A serine sat at the start of a target helix, flanked by an aspartate and a leucine. The target was acyl carrier protein, which uses this conserved serine to hold its phosphopantetheine arm. The binder was a 93-residue minibinder. All structures and binding outcomes here came from computation, not experiment.

Target sequence: MSGQLAELNLEELREVVAKVLDIEAEELTDDADFVDDLEVDSLMALEVVVVLEKKYGVKIPESELKEFTCLSRAYELLQAKVQAR

Starting binder: SPPLGYELVAEVVVERPSLNYLEFIAHKALYKKRVAEGKTMEDFKKYFKKNVSKIRRQLRELFKKNGLKDGEPRVMIFRVFYSKSGNVLLELN

The two are predicted to dock like this:
């Protein structure tokens, strides 16, 4: 790992999450609600979180799962965690 | 104190409890515990499929007991308990 903090690319995140959810990246808009707009259930949401923890080397404790409501909020949480590593 | 034979695997202060959100918390906590026991994501999918109806039933009962509407603002403590045999108990106070 270099001495520079990793930056999280939003479009890369969109592709990763869309792949886990088995939808097109264009359907995963920044503010689409995972539950209300995309019909993501709790197992699918878990898969997203687990894939992201592994890919980016971060932990997302249960108390922070409230942030996983849409792509933009998930991005903000993950960016903060990646830069705090 | 945990029910006999159960271990606390999550304790979360929730400010706006909803059925989906609490299920997600339980889901993450159970996955984390089962990975610590050497299980895979594939093992967890089978486990959760077998248990999801019981978890959802417990959540609905907790909402009814507490007079909660889904997603209403109310600060509560959600606890997830897990037994060696794979059983789950939920508390919301």
């Amino acid at each position: 790992m270099s001495g520079q903090l990793a930056e999280l690319n939003l479009e890369e995140l969109r592709e990763v999450v869309a792949k886990v959810l088995d939808i097109e990246a264009e359907e995963l808009t920044d503010d689409a609600d995972f539950v209300d707009d995309l019909e993501v259930d709790s197992l699918m949401a878990l898969e997203v979180v687990v894939v992201l923890e592994k890919k980016y080397g971060v932990k997302i404790p249960e108390s922070e799962l409230k942030e996983f409501t849409c792509l933009s909020r998930a991005y903000e949480l993950l960016q903060a965690k990646v830069q705090a590593r | 104190s945990p029910p006999l034979g159960y271990e606390l695997v999550a304790e979360v202060v929730v400010e706006r409890p909803s059925l989906n959100y609490l299920e997600f918390i339980a889901h993450k906590a159970l996955y984390k515990k089962r990975v610590a026991e050497g299980k895979t994501m594939e093992d967890f999918k089978k486990y959760f499929k077998k248990n999801v109806s019981k978890i959802r039933r417990q959540l609905r009962e907790l909402f009814k007991k507490n007079g909660l509407k889904d997603g209403e603002p109310r600060v509560m403590i959600f606890r997830v308990f897990y037994s060696k045999s794979g059983n789950v108990l939920l508390e919301l106070n």

From that serine, S42, the target site ran across a hydrophobic patch (L43, A45, L46, V49, V50, L65) bordered by E47, E53 and E62. The binder faced it mainly with its first and second helices. Each round mutated the working design, meaning the best binder so far, and was compared with it.

## Round 1: positions 9, 20 and 68

V to I at position 9, N to Y at position 20 and L to I at position 68 were together predicted to strengthen binding. On the first helix, N20 had only grazed target V35, whereas Y20 lay against V35, D41 and S42. Binder F24 also gained target L46. Positions 9 (strand) and 68 (loop) made no lasting contact before or after. The ring's broader surface was a plausible cause, though it was never isolated. All three mutations entered the working design.

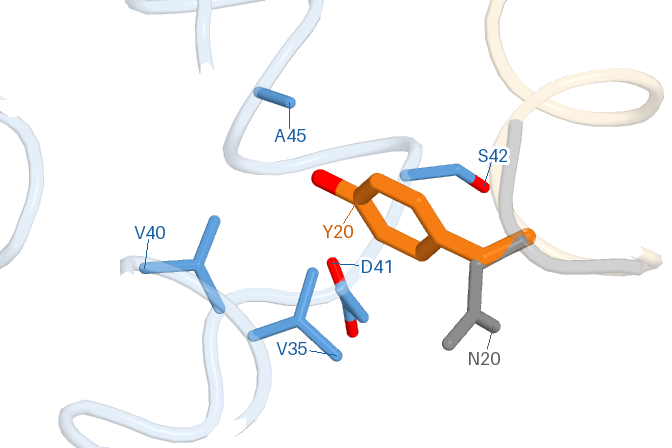
N to Y at position 20 near target V35, D41 and S42, with the old side chain gray, the new one orange and target residues blue. The close-ups each come from a single predicted structure, whose polar contacts are dashed; the discussion ignores those that don't recur across predictions.

## Round 2: positions 21, 44 and 45

Combining Y to E at position 21, F to V at position 44 and K to T at position 45 was predicted to weaken binding sharply. Y21 had rested on target K66, while on the second helix F44 had covered target L43 and L46 and K45 had paired with E47. The variant could not be placed reliably, so the loss of two rings and a salt bridge was only a likely explanation.

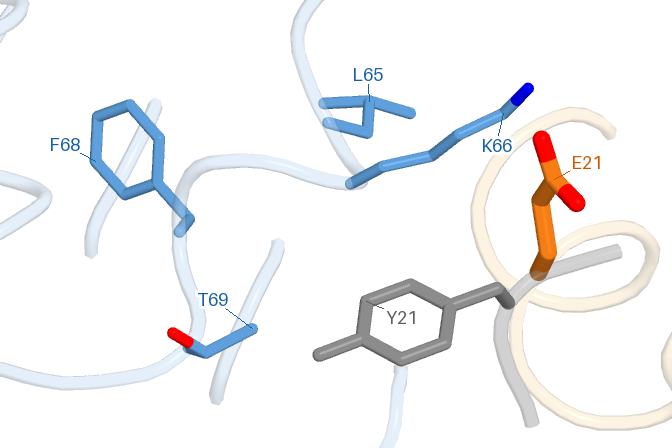
Y to E at position 21, with target L65, K66, F68 and T69.

## Round 3: positions 23, 29 and 31

E to R at position 23, A to V at position 29 and Y to A at position 31 were predicted to be very damaging as a set. These first-helix residues had respectively hydrogen-bonded to target S42, sat against E62, and covered L46 and V50. No dependable binding arrangement emerged, and the individual effects could not be separated.

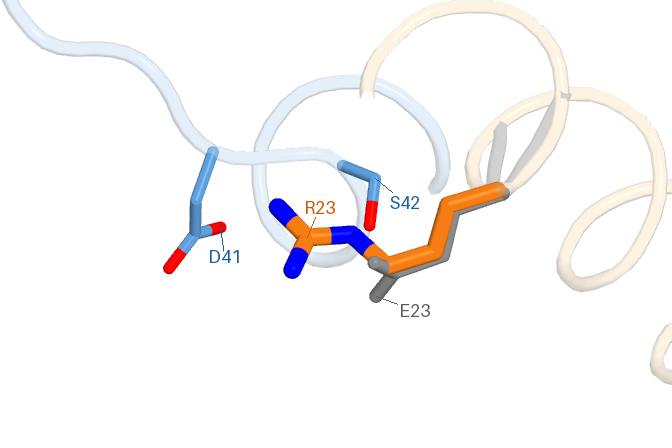
E to R at position 23, overlaid on the earlier design's pose beside target D41 and S42.

## Round 4: position 27

H to A at position 27 was predicted to be advantageous. The first-helix histidine had hydrogen-bonded to target S42. Alanine gave up that bond and only brushed L46, but binder K49 now reached target L43. A smaller side chain may have let the second helix settle closer. A27 joined the working design.

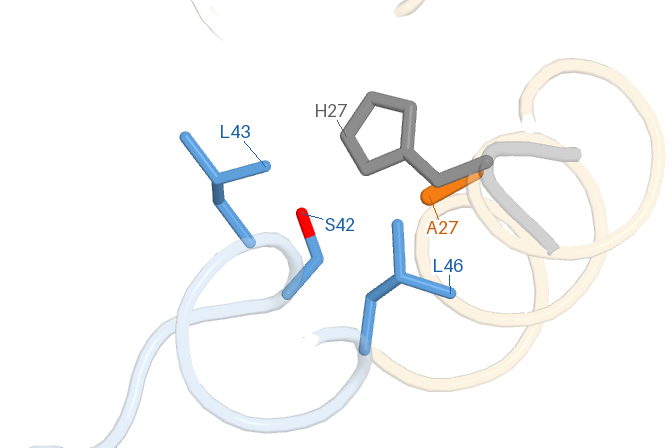
H to A at position 27, with target S42, L43 and L46.

## Round 5: position 24

With F to G at position 24, binding was predicted to weaken. The ring had extended from the first helix onto target A45, L46, V49 and L65. Glycine kept just a faint touch on L65, and binder V12 lost target E62. The mutation probably left a hydrophobic hollow unfilled, and glycine also tends to loosen helices.

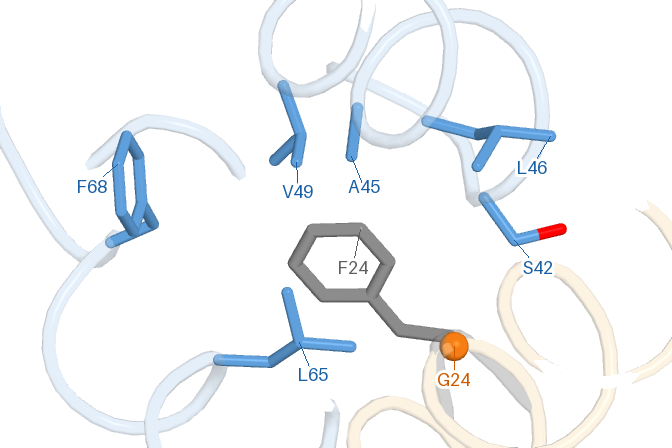
F to G at position 24, with target A45, L46, V49 and L65.

## Round 6: positions 21, 27 and 29

Y to V at position 21, A to L at position 27 and A to H at position 29 were jointly predicted to weaken binding greatly. V21 no longer reached target L65 or K66. L27 met target S42 and H29 hydrogen-bonded to E62, but binder K28 lost target V49 and E62, and V12 lost S63. The new contacts apparently could not offset the losses.

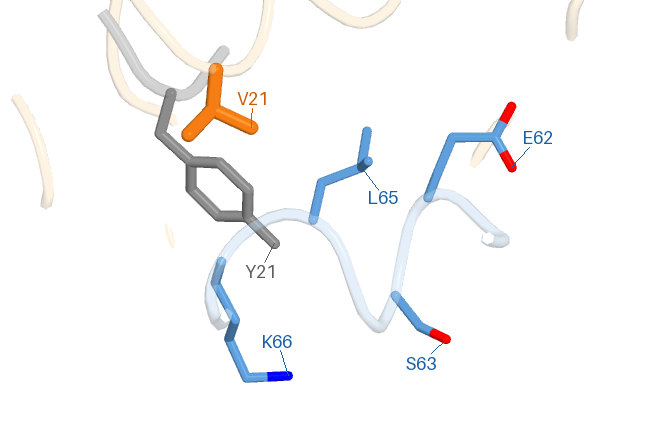
Y to V at position 21, with target E62, S63, L65 and K66.

## Round 7: position 28

K to Q at position 28 was predicted to be tolerated, with little change. Glutamine kept this first-helix lysine's contacts with target L46, E62 and L65 and its hydrogen bond to the I60 backbone. It lost V49 and the E53 salt bridge but added a hydrogen bond to E62. Reach and hydrogen-bond donation seemed to matter more than charge. The working design kept K28.

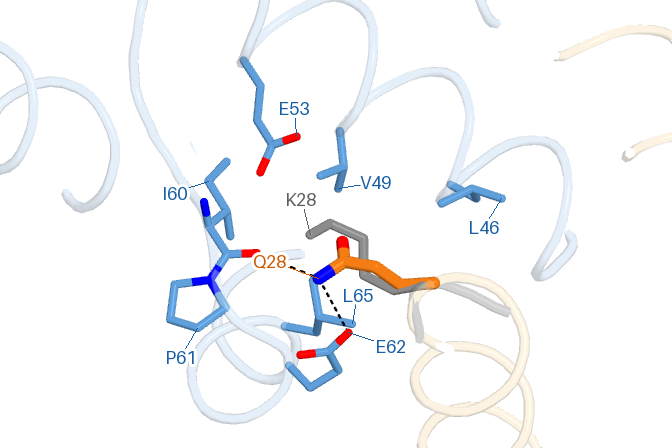
K to Q at position 28, with target L46, V49, E53, I60, E62 and L65.

## Round 8: positions 23, 29 and 49

Together, E to L at position 23, A to R at position 29 and K to M at position 49 were predicted to be severely damaging. L23 could not hydrogen-bond to target S42, while M49 still met L43. R29 formed a salt bridge with target E62, but binder K32 lost its own and K28 lost contact there too. Arginine may simply have displaced existing partners, though no mutation could be blamed alone.

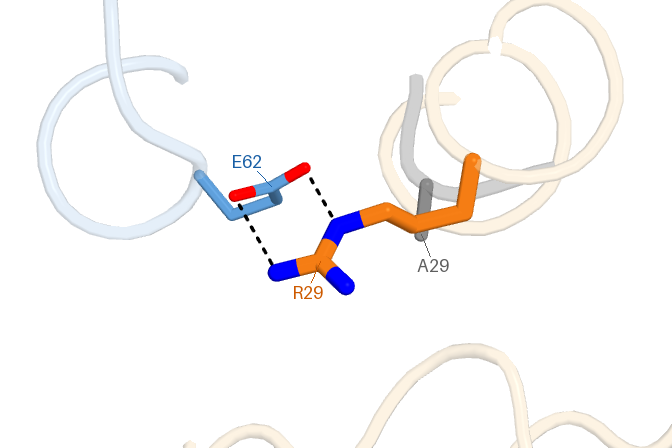
A to R at position 29, with target E62.

## Round 9: positions 20, 24 and 31

For Y to K at position 20, F to Y at position 24 and Y to H at position 31, the prediction was much weaker binding. K20 held only target V35, giving up D41 and S42. Y24 hydrogen-bonded to the target A45 backbone but left L46 and V49, while H31 stayed on L46 and V50. Added polarity may have suited this largely hydrophobic surface poorly.

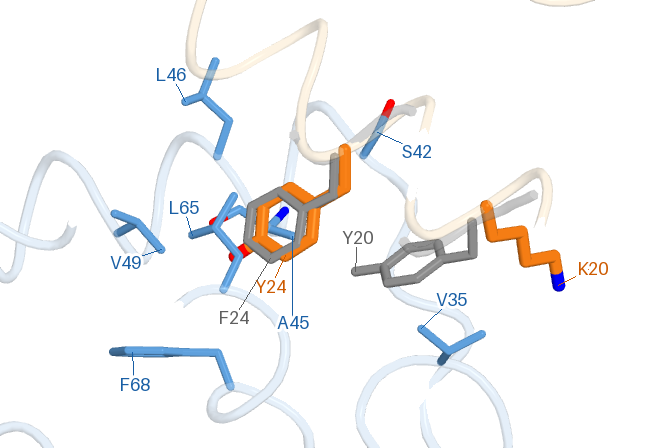
F to Y at position 24 and Y to K at position 20, with target V35, S42, A45, L46 and V49.

## Round 10: position 21

Y to F at position 21 left predicted binding essentially unchanged. The ring stayed on target L65 and K66 and also reached T69, suggesting that the hydroxyl was dispensable. The working design retained Y21.

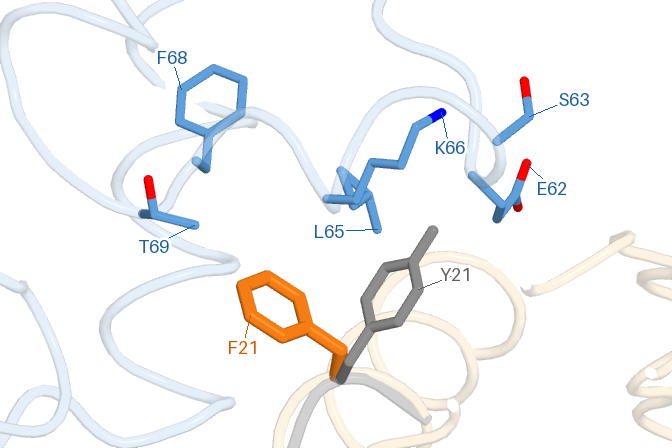
Y to F at position 21, with target L65, K66 and T69.

## Round 11: position 48

F to Y at position 48 was predicted to be neutral. This second-helix ring remained against target L43 and added a hydrogen bond to S42. Binder F24 lost target L46, perhaps cancelling the gain, and the mutation was not carried forward.

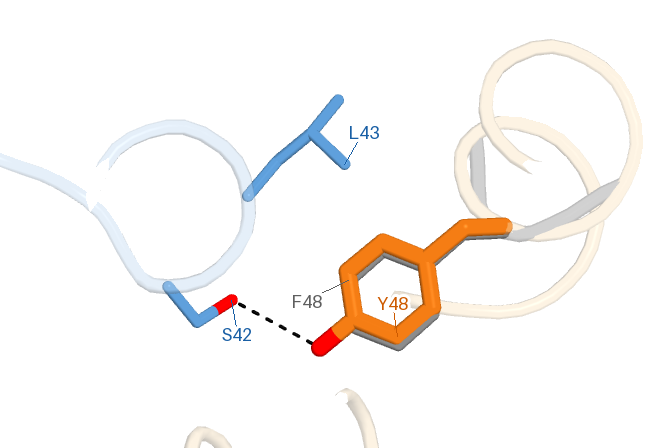
F to Y at position 48, with target S42 and L43.

## Round 12: position 57

R to S at position 57 made no appreciable difference to predicted binding. Neither side chain engaged the target from this part of the second helix, which probably explained the result. R57 stayed.

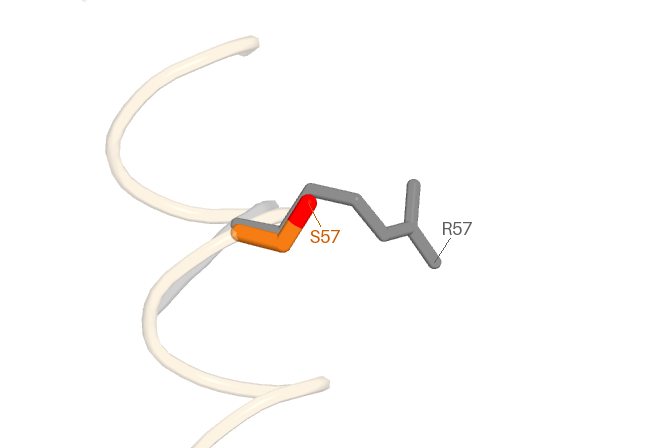
R to S at position 57, with no target residue near enough to draw.

## Round 13: position 45

K to Q at position 45 was predicted to be tolerated, without gain. Glutamine still lay along target L43 and replaced the E47 salt bridge with a hydrogen bond. A neutral donor appeared sufficient, but K45 remained in the working design.

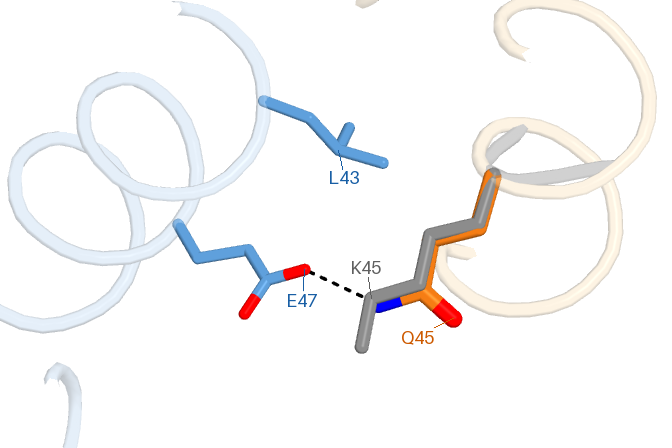
K to Q at position 45, with target L43 and E47.

## Round 14: position 21

K to the exclusion of any other change replaced Y at position 21, and this was predicted to weaken binding. Tyrosine had covered target L65 and K66, whereas lysine found no stable partner. It lacked a flat nonpolar face and may have been repelled by K66.

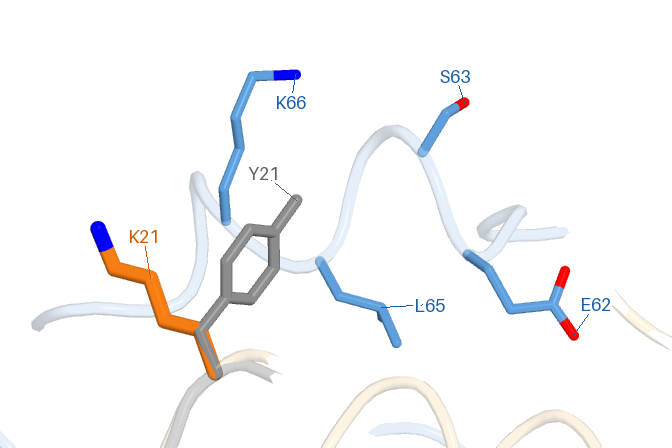
Y to K at position 21, with target L65 and K66.

## Round 15: position 27

A to Q at position 27 was predicted to be damaging. Where alanine had scarcely met the target, glutamine hydrogen-bonded to S42 and pressed against L43. Binder F48 and K49 both lost target L43, however. As with histidine, a larger residue here seemed to obstruct the second helix.

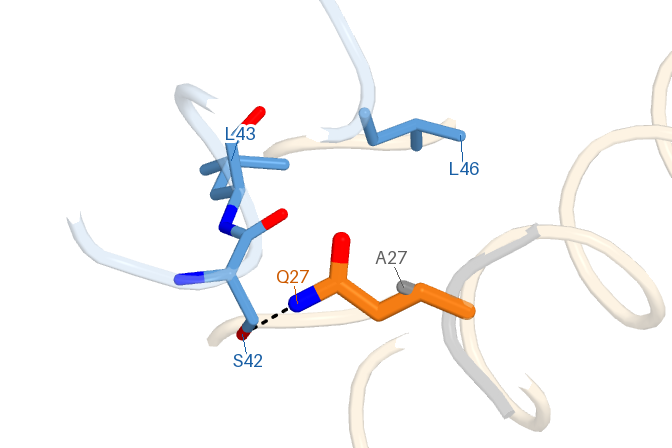
A to Q at position 27, with target S42, L43 and L46.

## Round 16: positions 21, 24 and 32

Y to F at position 21, F to L at position 24 and K to L at position 32 were predicted to be neutral overall. F21 behaved as in round 10. L24 kept target A45, L46 and L65, exchanging V49 for S42. On the first helix, L32 gave up the salt bridge to target E62, and binder V12 and A29 also lost that residue. Leucine seemed an adequate filler at position 24, at least in this combination. None was adopted.

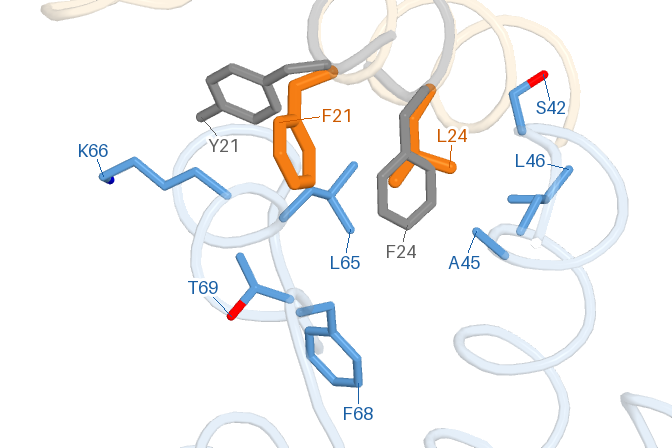
F to L at position 24 and Y to F at position 21, with target A45, L46, L65, K66 and T69.

## Round 17: position 31

After Y to W at position 31, predicted binding was about the same. Both rings covered target L46 and V50, so the extra bulk apparently fitted without finding a new partner. Y31 was kept.

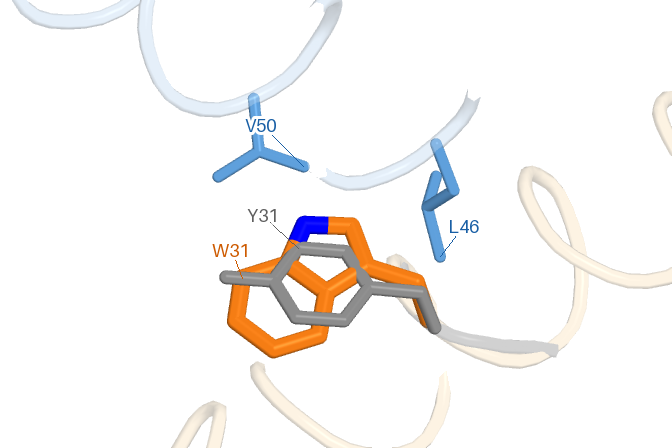
Y to W at position 31, with target L46 and V50.

## Round 18: position 29

A to I at position 29 was predicted to be tolerated, with no real shift. Isoleucine still touched target E62, although the binder's backbone hydrogen bond to it disappeared, as did K28's contact. Size alone therefore seemed unlikely to explain the earlier losses involving this position. A29 was retained.

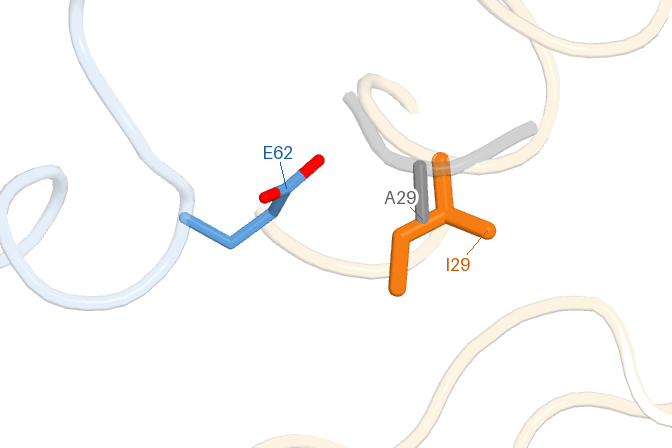
A to I at position 29, with target E62.

## The final design

The best design was that of round 4, carrying I9, Y20, A27 and I68. It was predicted to bind far more strongly than the start, through a confidently modelled interface.

Final binder: SPPLGYELIAEVVVERPSLYYLEFIAAKALYKKRVAEGKTMEDFKKYFKKNVSKIRRQLRELFKKNGIKDGEPRVMIFRVFYSKSGNVLLELN

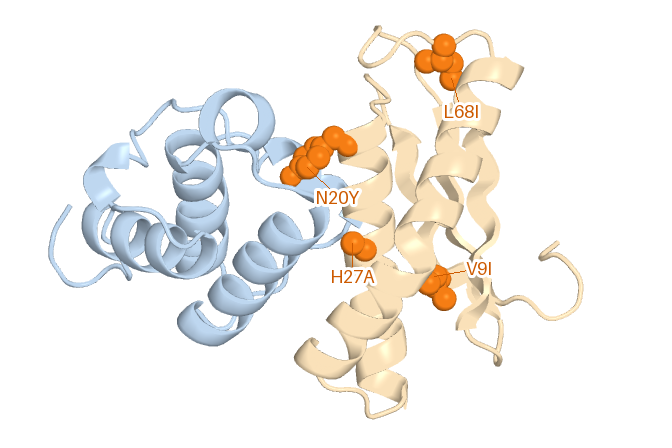
The final complex, with the target pale blue, the binder pale orange and side chains changed from the start as orange spheres.

## What the target wanted

The predictions favored nonpolar coverage from the binder's first helix. Position 24 called for a sizeable hydrophobic side chain against target A45, L46 and L65, and position 21 for an aromatic ring on L65 and K66. Tyrosine or tryptophan at 31 suited L46 and V50. Tyrosine at 20, beside target V35, D41 and S42, looked useful but was never tested alone. Alanine was favored at 27, apparently leaving room for the second helix, where F44, F48 and K49 gathered around target L43.

At the acidic rim, lysine or glutamine served at binder positions 28 and 45, so neither salt bridge appeared essential by itself. Binder E23 hydrogen-bonded to target S42 and was replaced only within unfavorable combinations. The predictions argued against glycine at 24, lysine at 21, and histidine or glutamine at 27, where a hydrogen bond to the serine seemed to cost more in nearby packing than it returned.